Target, a DUF6966 domain-containing protein from Shimia: MFKKLFRQKSRVERIHDELKVLIELLESSEGREFWVSQLRSLMKATNETQLCNAVQTIYGGMGSFNDIVFHKLNGDTGTEEELNGLNERFHHHKTRLYGLTQKHT

Starting design, a 65-residue minibinder: MEEKDIKFLKERKELYKKFGFKNFFEFAEYIQKKATKEQKKLYKELYDKYGPPKFNIKLRKDVLS

A model of the two together, with the target as the first chain:
């Protein structure tokens, strides 16, 4: 049945949207298969509480998702301007994802 | 980037190359999945010396517990 023309996105849908953007940013550079695989695996969760809890865990700990910086000293290719742009977009979306997944226990 | 941020990245590069990795992402996977307590301590020393890397989100305490 056709709904109204405009539907509000669920929290799960918004979380998936952020994950997809983060995956695209990671795939713009080589060697990110581990993190891409982790983020894709998170999208398989359909329970909102399970999804939020799982996302929250990837930020903690050394070498975590929160430690990612795009830079030639990390083995990234691209100009300094391109890498700065990636860092800004990545930081923006990982911050939104962190906020979306808080307090859903 | 600030001078401390560049020094952190330089020392982290030296560390991951010493472990035999060509980039940070391979090193991060190793730290998360396979690194010993003593190996993780070497990386923690960089955090203690320079603070977290730039663009790191300050986590709430309930995530760290």
């Amino acid at each position: 049945m056709f709904k109204k023309l405009f539907r509000q996105k669920s929290r799960v849908e918004r979380i998936h949207d952020e994950l997809k953007v983060l995956i695209e940013l990671l795939e713009s550079s080589e060697g990110r298969e581990f993190w891409v695989s982790q983020l894709r695996s998170l999208m398989k969760a359909t329970n909102e509480t399970q999804l939020c809890n799982a996302v929250q865990t990837i930020y903690g700990g050394m070498g975590s998702f929160n430690d990612i910086v795009f830079h030639k000293l990390n083995g990234d290719t691209g100009t300094e301007e391109e890498l700065n742009g990636l860092n800004e977009r990545f930081h923006h979306h990982k911050t939104r994802l962190y906020g979306l997944t808080q307090k859903h226990t | 980037m600030e001078e401390k941020d560049i020094k952190f990245l330089k020392e982290r590069k030296e560390l991951y190359k010493k472990f035999g990795f060509k980039n940070f992402f391979e090193f991060a996977e190793y730290i998360q999945k396979k690194a010993t307590k003593e190996q993780k301590k070497l990386y923690k020393e960089l955090y203690d010396k320079y603070g977290p890397p730039k663009f790191n989100i300050k986590l709430r305490k309930d995530v760290l517990s």

The site centered on the target's stretch from Tyr59 to Asp76, flanked by Arg32, Phe34 and Trp35 and by a helix carrying His91, Lys94, Thr95 and Tyr98. The binder's first helix lay against target Leu73 and Asn74, its second against target Phe34, Gly63 and Ile68, and its third against target Met62 and Asp67. Its C-terminal loop ran past target Asn66 to Tyr59 and Tyr98. All structures and effects described here came from a structural model and remain plausible but untested predictions.

## Mutant 1: positions 13 and 28

Two edits were made to the binder: Lys13 to Trp in the first helix and Ala28 to Leu in the second. Lys13 had rested on target Leu73, and Ala28 on target Gly63. The pair was disfavored by the calculation, and no reliable binding arrangement emerged. Added bulk may have crowded the interface, but neither edit could be blamed individually.

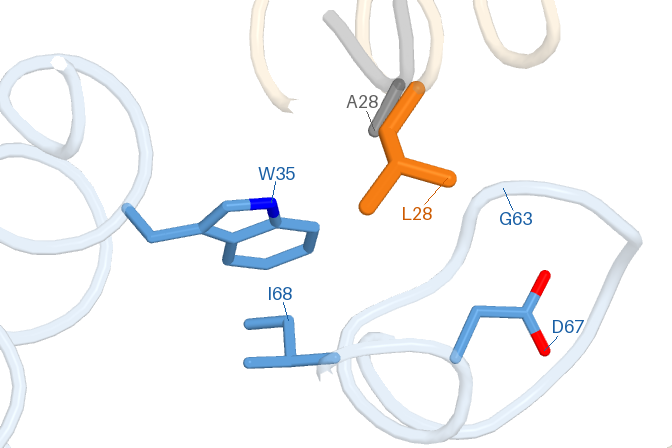
Ala28 to Leu, with the old side chain gray, the new one orange, and target Trp35, Gly63, Asp67 and Ile68 blue. Dashes in these pictures mark polar contacts in a single prediction; the text follows the consensus of the predictions, so the two can differ.

## Mutant 2: positions 25 and 60

Phe25 to Ile was paired with Arg60 to Thr. Phe25, in the second helix, had touched target Arg32, Trp35 and Ile68, while the loop backbone at Arg60 hydrogen-bonded to target Tyr98. The calculation disfavored this mutant relative to the starting design and could not place it with confidence. Losing the broad aromatic ring was one possible cause, and a disturbed loop another.

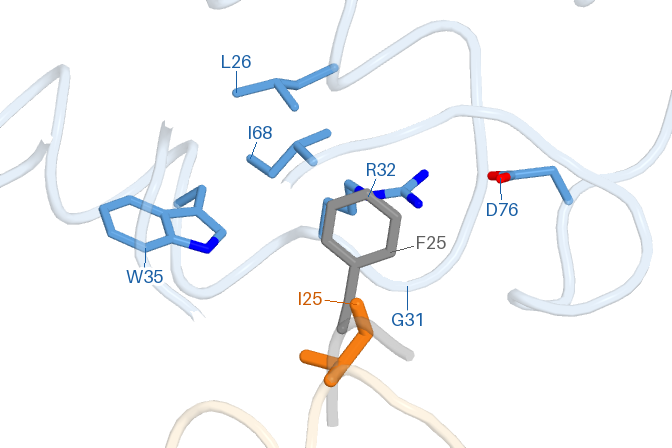
Phe25 to Ile beside target Arg32, Trp35, Ile68 and Asp76.

## Mutant 3: position 59

Leu59 to Ile altered a loop residue lying against target Tyr59 and Tyr98. The calculation was essentially indifferent, and the starting design remained the current lead. Isoleucine touched both tyrosines, although binder Arg60 lost its backbone hydrogen bond to target Tyr98. The rings apparently accepted either branching pattern in a hydrophobic side chain of this size.

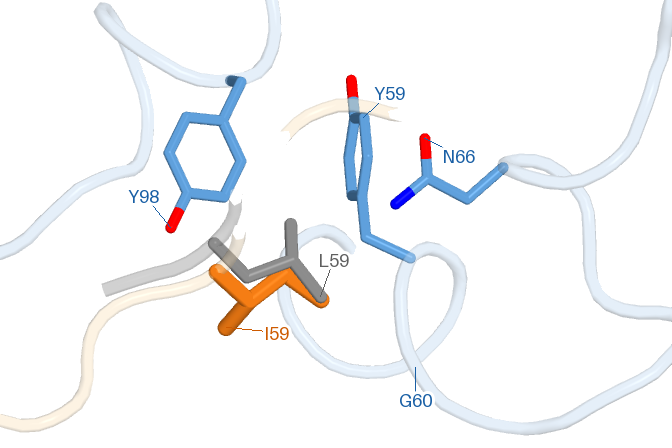
Leu59 to Ile with target Tyr59, Gly60, Asn66 and Tyr98.

## Mutant 4: position 57

The edit was Ile57 to Lys, in the same loop. Ile57 had nestled among target Tyr59, Lys94, Thr95 and Tyr98, with its backbone hydrogen-bonded to target Asn66. Lysine was disfavored by the calculation, leaving the complex uncertain. A positive charge probably suited this largely nonpolar pocket poorly, especially beside target Lys94.

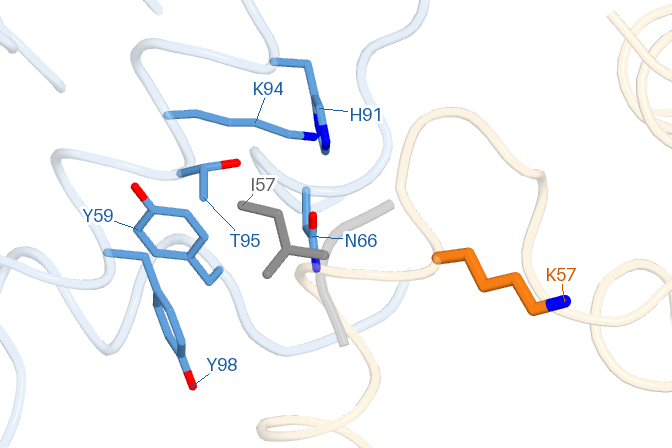
Ile57 to Lys, laid onto the earlier design's pose, among target Tyr59, Lys94, Thr95 and Tyr98.

## Mutant 5: position 10

Lys10 to Asp reversed the charge of a first-helix residue that had leaned on target Leu73. The mutant came out about level with the current lead and was not kept. Aspartate only grazed that leucine, and binder Ala28 gained contact with target Trp35. The lysine's contact therefore seemed dispensable.

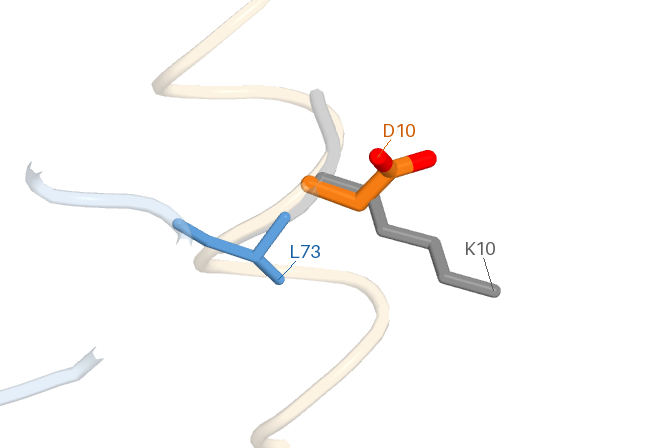
Lys10 to Asp next to target Leu73.

## Mutant 6: position 28

Ala28 to Val enlarged the side chain that sat against target Gly63. The calculation disfavored it and gave no dependable structure for the complex. Glycine lets a neighboring helix approach closely, so there was probably room for alanine's methyl group and little more. Valine's weaker tendency to form helices may also have contributed.

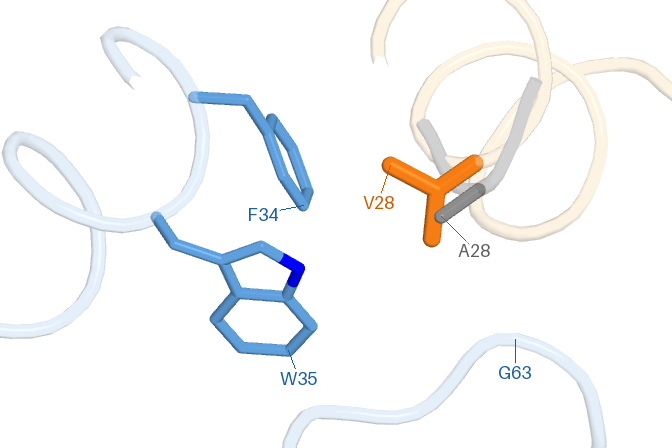
Ala28 to Val near target Phe34, Trp35 and Gly63.

## Mutant 7: position 13

Lys13 to Tyr put a ring where lysine had met target Leu73. It was neither favored nor disfavored, so the current lead stood. Tyrosine kept the same contact, suggesting that an aromatic face and lysine's hydrocarbon stem covered the leucine about equally well.

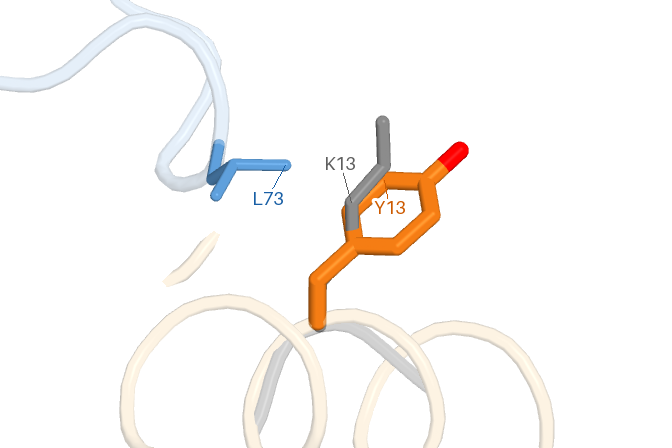
Lys13 to Tyr alongside target Leu73.

## Mutant 8: positions 28 and 57

Ala28 to Ile, facing target Gly63, was combined with Ile57 to Lys, in the pocket lined by target Tyr59 and Tyr98. This mutant was strongly disfavored by the calculation, and its placement was unresolved. The setback exceeded that of Ile57 to Lys alone, consistent with an additional cost for bulk at position 28.

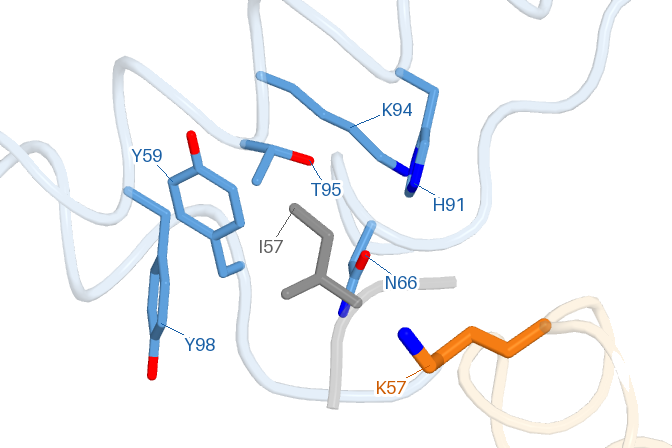
Ile57 to Lys, superimposed on the earlier design's pose, with target Tyr59, Asn66, Lys94 and Tyr98.

## Mutant 9: positions 28 and 47

Ala28 to Lys came with Tyr47 to Phe. Ala28 had abutted target Gly63, and Tyr47, in the third helix, had touched and hydrogen-bonded to target Asp67. The calculation heavily disfavored the combination, yielding no trustworthy contacts. Crowding at position 28 fitted the earlier mutants, though this one could not separate that from loss of the tyrosine hydroxyl.

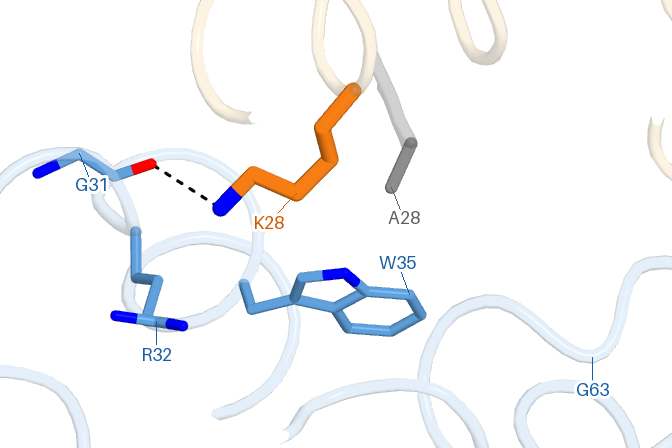
Ala28 to Lys with target Gly31, Arg32, Trp35 and Gly63.

## Mutant 10: position 57

Ile57 to Thr placed a smaller, polar side chain where isoleucine had contacted target Tyr59, Lys94, Thr95 and Tyr98. It was strongly disfavored, and the model could not settle how the chains met. Threonine shares isoleucine's branching near the backbone, so the missing ingredient was probably nonpolar bulk.

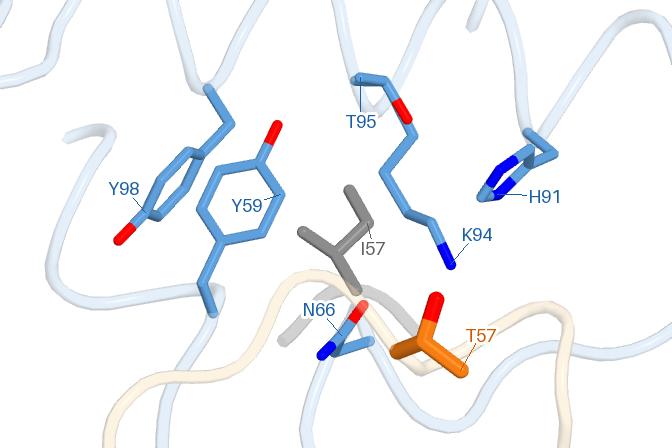
Ile57 to Thr amid target Tyr59, Lys94, Thr95 and Tyr98.

## Mutant 11: positions 23 and 64

Asn23 to Asp and Leu64 to Lys introduced charges into the binder's loops. Asn23 had only brushed target Asn74 and Gly75, and Leu64 had no lasting partner. The calculation showed no real preference, and neither edit was retained. The new residues were just as peripheral, which likely explained the tolerance.

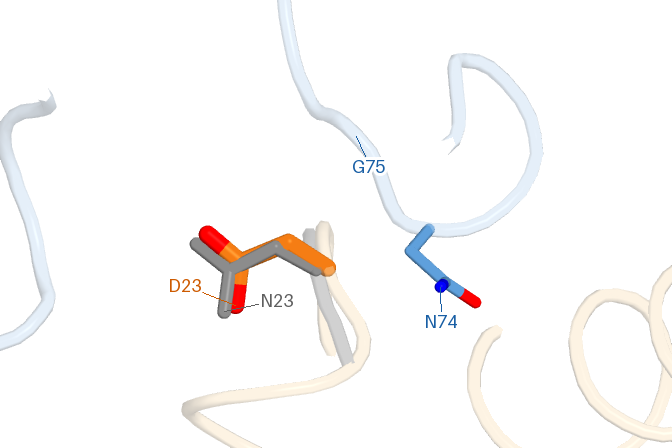
Asn23 to Asp near target Asn74 and Gly75.

## Mutant 12: position 56

Asn56 to Gln lengthened a loop residue that had hydrogen-bonded to target Asp67 and to both the backbone and side chain of target Asn66. The edit was favored by the calculation, and this mutant became the current lead.

Gln56 kept the bond to target Asp67 but simply rested against target Asn66. Binder Met1 gained contact with target His71, while binder Lys44 left target Met62. Binder Phe55 picked up target Asp67 and gave up target Asn87 and His91. The longer amide may have let the loop settle more comfortably despite the lost hydrogen bonds, but the contacts offered no clear explanation.

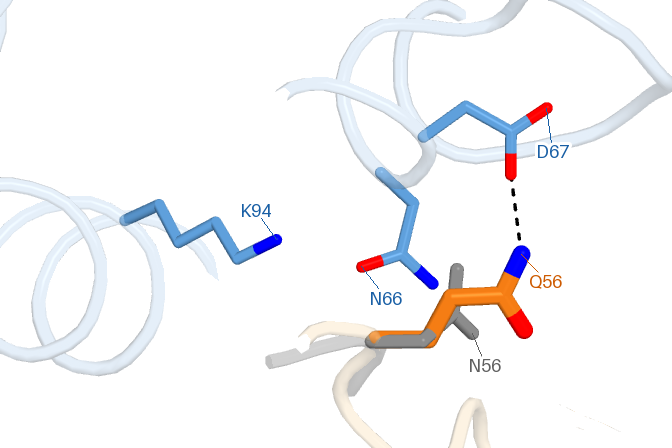
Asn56 to Gln with target Asn66, Asp67 and Lys94.

## Mutant 13: positions 57 and 64

Ile57 to Val trimmed the residue lying against target Tyr59 and Tyr98, and Leu64 to Lys changed one with no stable target contact. Against the current lead, now carrying Gln56, the pair was disfavored. Valine kept isoleucine's partners, but binder Phe55 traded target Asp67 and Val69 for Asn87 and Glu88, and binder Leu9 also lost target Val69. An underfilled pocket seemed the likelier cause, since Leu64 to Lys had been tolerated in mutant 11, though valine was never tested alone.

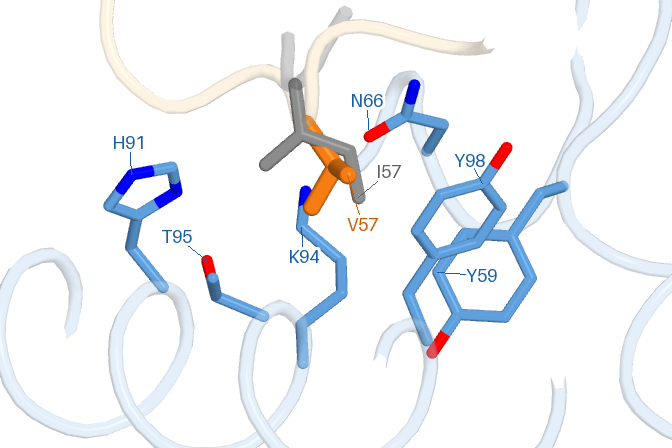
Ile57 to Val among target Tyr59, Lys94, Thr95 and Tyr98.

## Mutant 14: positions 25 and 29

Phe25 to Tyr and Glu29 to Gln both fell in the second helix. In the current lead, Phe25 touched target Gly31, Arg32, Trp35 and Ile68, and Glu29 lay on target Phe34. The calculation strongly favored this mutant, and both edits were carried forward with Gln56.

Tyr25 contacted and hydrogen-bonded to target Arg32 and Asp76, while Gln29 stayed on target Phe34. Binder Phe24 also gained target Ile68, and binder Tyr43 gained target Gly63. The hydroxyl plausibly gave the target's charged groups a polar partner, and a neutral amide may have suited the phenylalanine better than a carboxylate. Their separate contributions remained unknown.

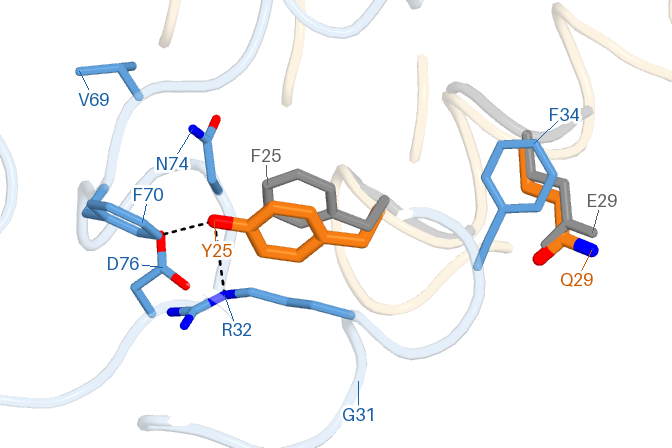
Phe25 to Tyr and Glu29 to Gln with target Arg32, Phe34, Asn74 and Asp76.

## Mutant 15: positions 23 and 32

Asn23 to Gln accompanied Gln32 to Met. Asn23 had skimmed target Asn74 and Gly75, while Gln32, in the second helix, touched target Gly63 and hydrogen-bonded to the backbone of target Met62. The result was sharply disfavored by the calculation. Met32 lay against target Phe34, Trp35 and Gly63 without that bond, and binder Arg12 and Phe24 lost contacts around target Asp67. Nonpolar contact may have been a poor substitute for a polar anchor, although the edit at position 23 could have contributed.

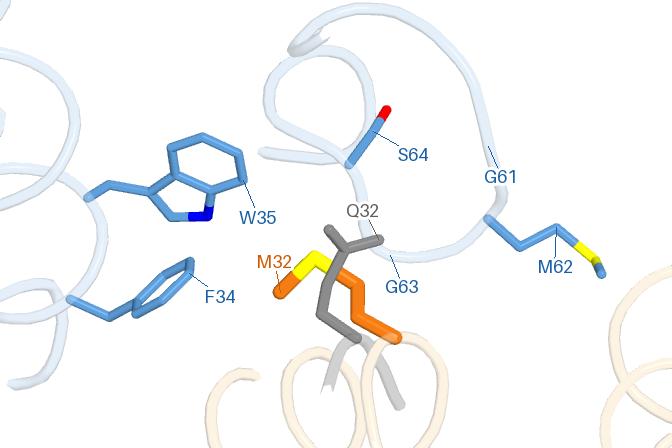
Gln32 to Met beside target Phe34, Trp35, Met62 and Gly63.

## Mutant 16: position 55

Phe55 to Gln replaced a loop residue whose ring lay on target Asp67 and Val69 and whose backbone hydrogen-bonded to target Lys94. The calculation disfavored the edit. Glutamine kept all but the aspartate contact, while binder Tyr25 gained target Ile68 and lost its hydrogen bond to target Arg32. A flexible polar chain probably covered the patch around target Val69 less well than a ring.

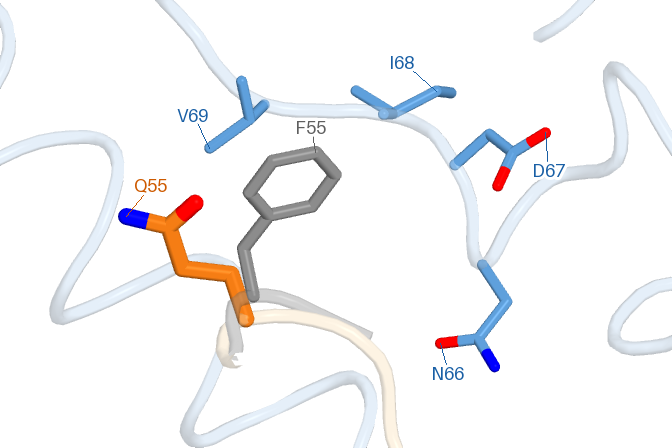
Phe55 to Gln with target Asn66, Asp67, Ile68 and Val69.

## Mutant 17: position 16

Tyr16 to Ser shortened a first-helix residue that had lain against target Asn74 and hydrogen-bonded to the backbone of target Leu73. Serine was disfavored by a wide margin. It made no persistent target contact, and binder Met1, Arg12 and Phe24 lost interactions, although binder Phe55 gained some. Serine's hydroxyl presumably could not span the distance that tyrosine's ring had bridged.

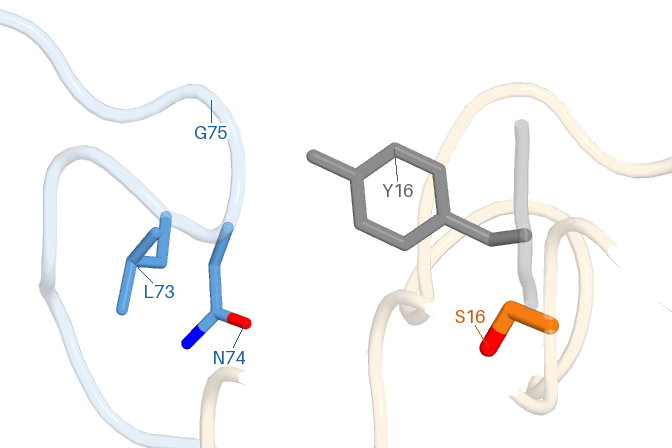
Tyr16 to Ser opposite target Leu73, Asn74 and Gly75.

## Mutant 18: position 47

Tyr47 to Phe, now alone, removed the hydroxyl that bonded to target Asp67. The outcome was little changed, and the current lead kept its tyrosine. Phe47 met target Met62 instead, while binder Lys40 lost its contact there. The hydrogen bond seemed expendable, perhaps because binder Tyr43 and Gln56 also engaged the aspartate. This pointed toward Ala28 to Lys as the trouble in mutant 9, albeit on a different background.

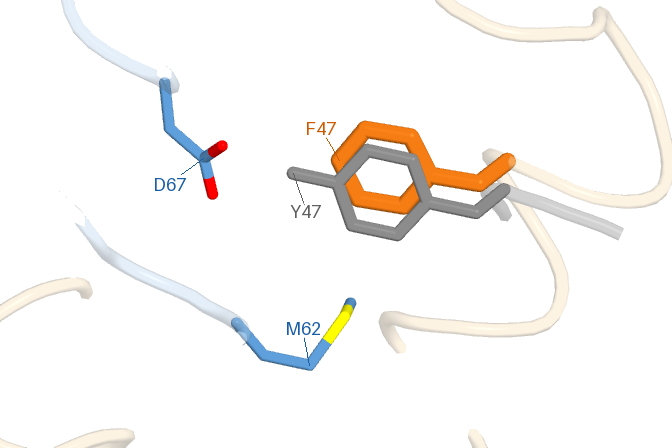
Tyr47 to Phe with target Met62 and Asp67.

## Mutant 19: positions 29 and 55

Gln29 to Met was joined by Phe55 to Glu. Gln29 had rested on target Phe34, and Phe55 on target Asp67 and Val69. The calculation strongly disfavored them together. Met29 kept its partner, while Glu55 held target Val69, left target Asp67 and made backbone hydrogen bonds to target His91 and Lys94. Binder Tyr25 again lost its bond to target Arg32. Replacing the ring with a negative charge near an aspartate was a plausible cause, but a cost from methionine could not be excluded.

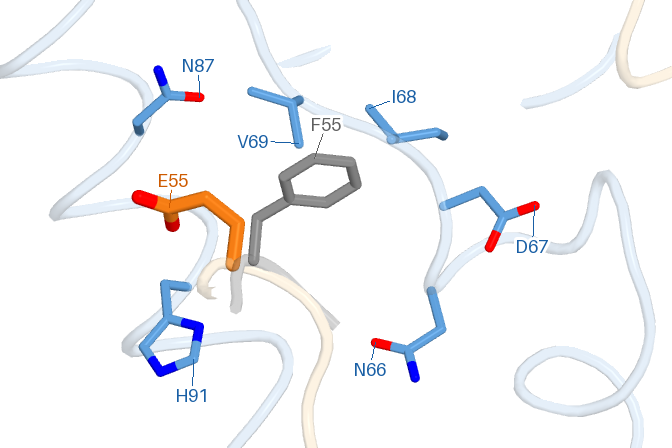
Phe55 to Glu near target Asp67, Val69, Asn87 and His91.

## The resulting design

The best design overall was mutant 14, carrying Phe25 to Tyr, Glu29 to Gln and Asn56 to Gln. The calculation strongly favored it over the starting design and modelled its interface with confidence.

Its sequence: MEEKDIKFLKERKELYKKFGFKNFYEFAQYIQKKATKEQKKLYKELYDKYGPPKFQIKLRKDVLS

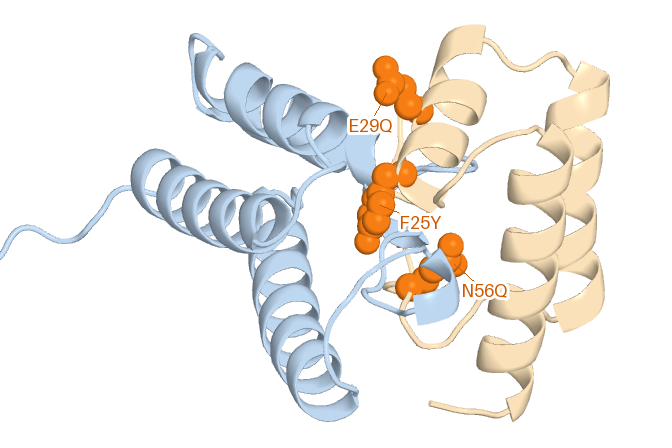
The whole final complex, with the target pale blue, the binder pale orange and the side chains that differ from the start as orange spheres.

## What this target wants from a binder

The predictions favored a substantial hydrophobic side chain at binder position 57, against target Tyr59 and Tyr98, and a small one at position 28, against target Gly63. They favored a ring at position 55 over target Val69, tyrosine at position 16 to reach the backbone of target Leu73, and glutamine at position 56 beside target Asn66 and Asp67. Binder Tyr25, bonding to target Arg32 and Asp76, was favored jointly with Gln29. Keeping binder Gln32 bonded to the target backbone also appeared useful, though that evidence came from paired edits.

Binder positions 10, 13, 23, 47, 59 and 64 each tolerated a substitution without benefit. The predictions argued against bulk at position 28, a polar, charged or probably even slightly smaller residue at 57, a short side chain at 16, and an amide or acid in place of the ring at 55.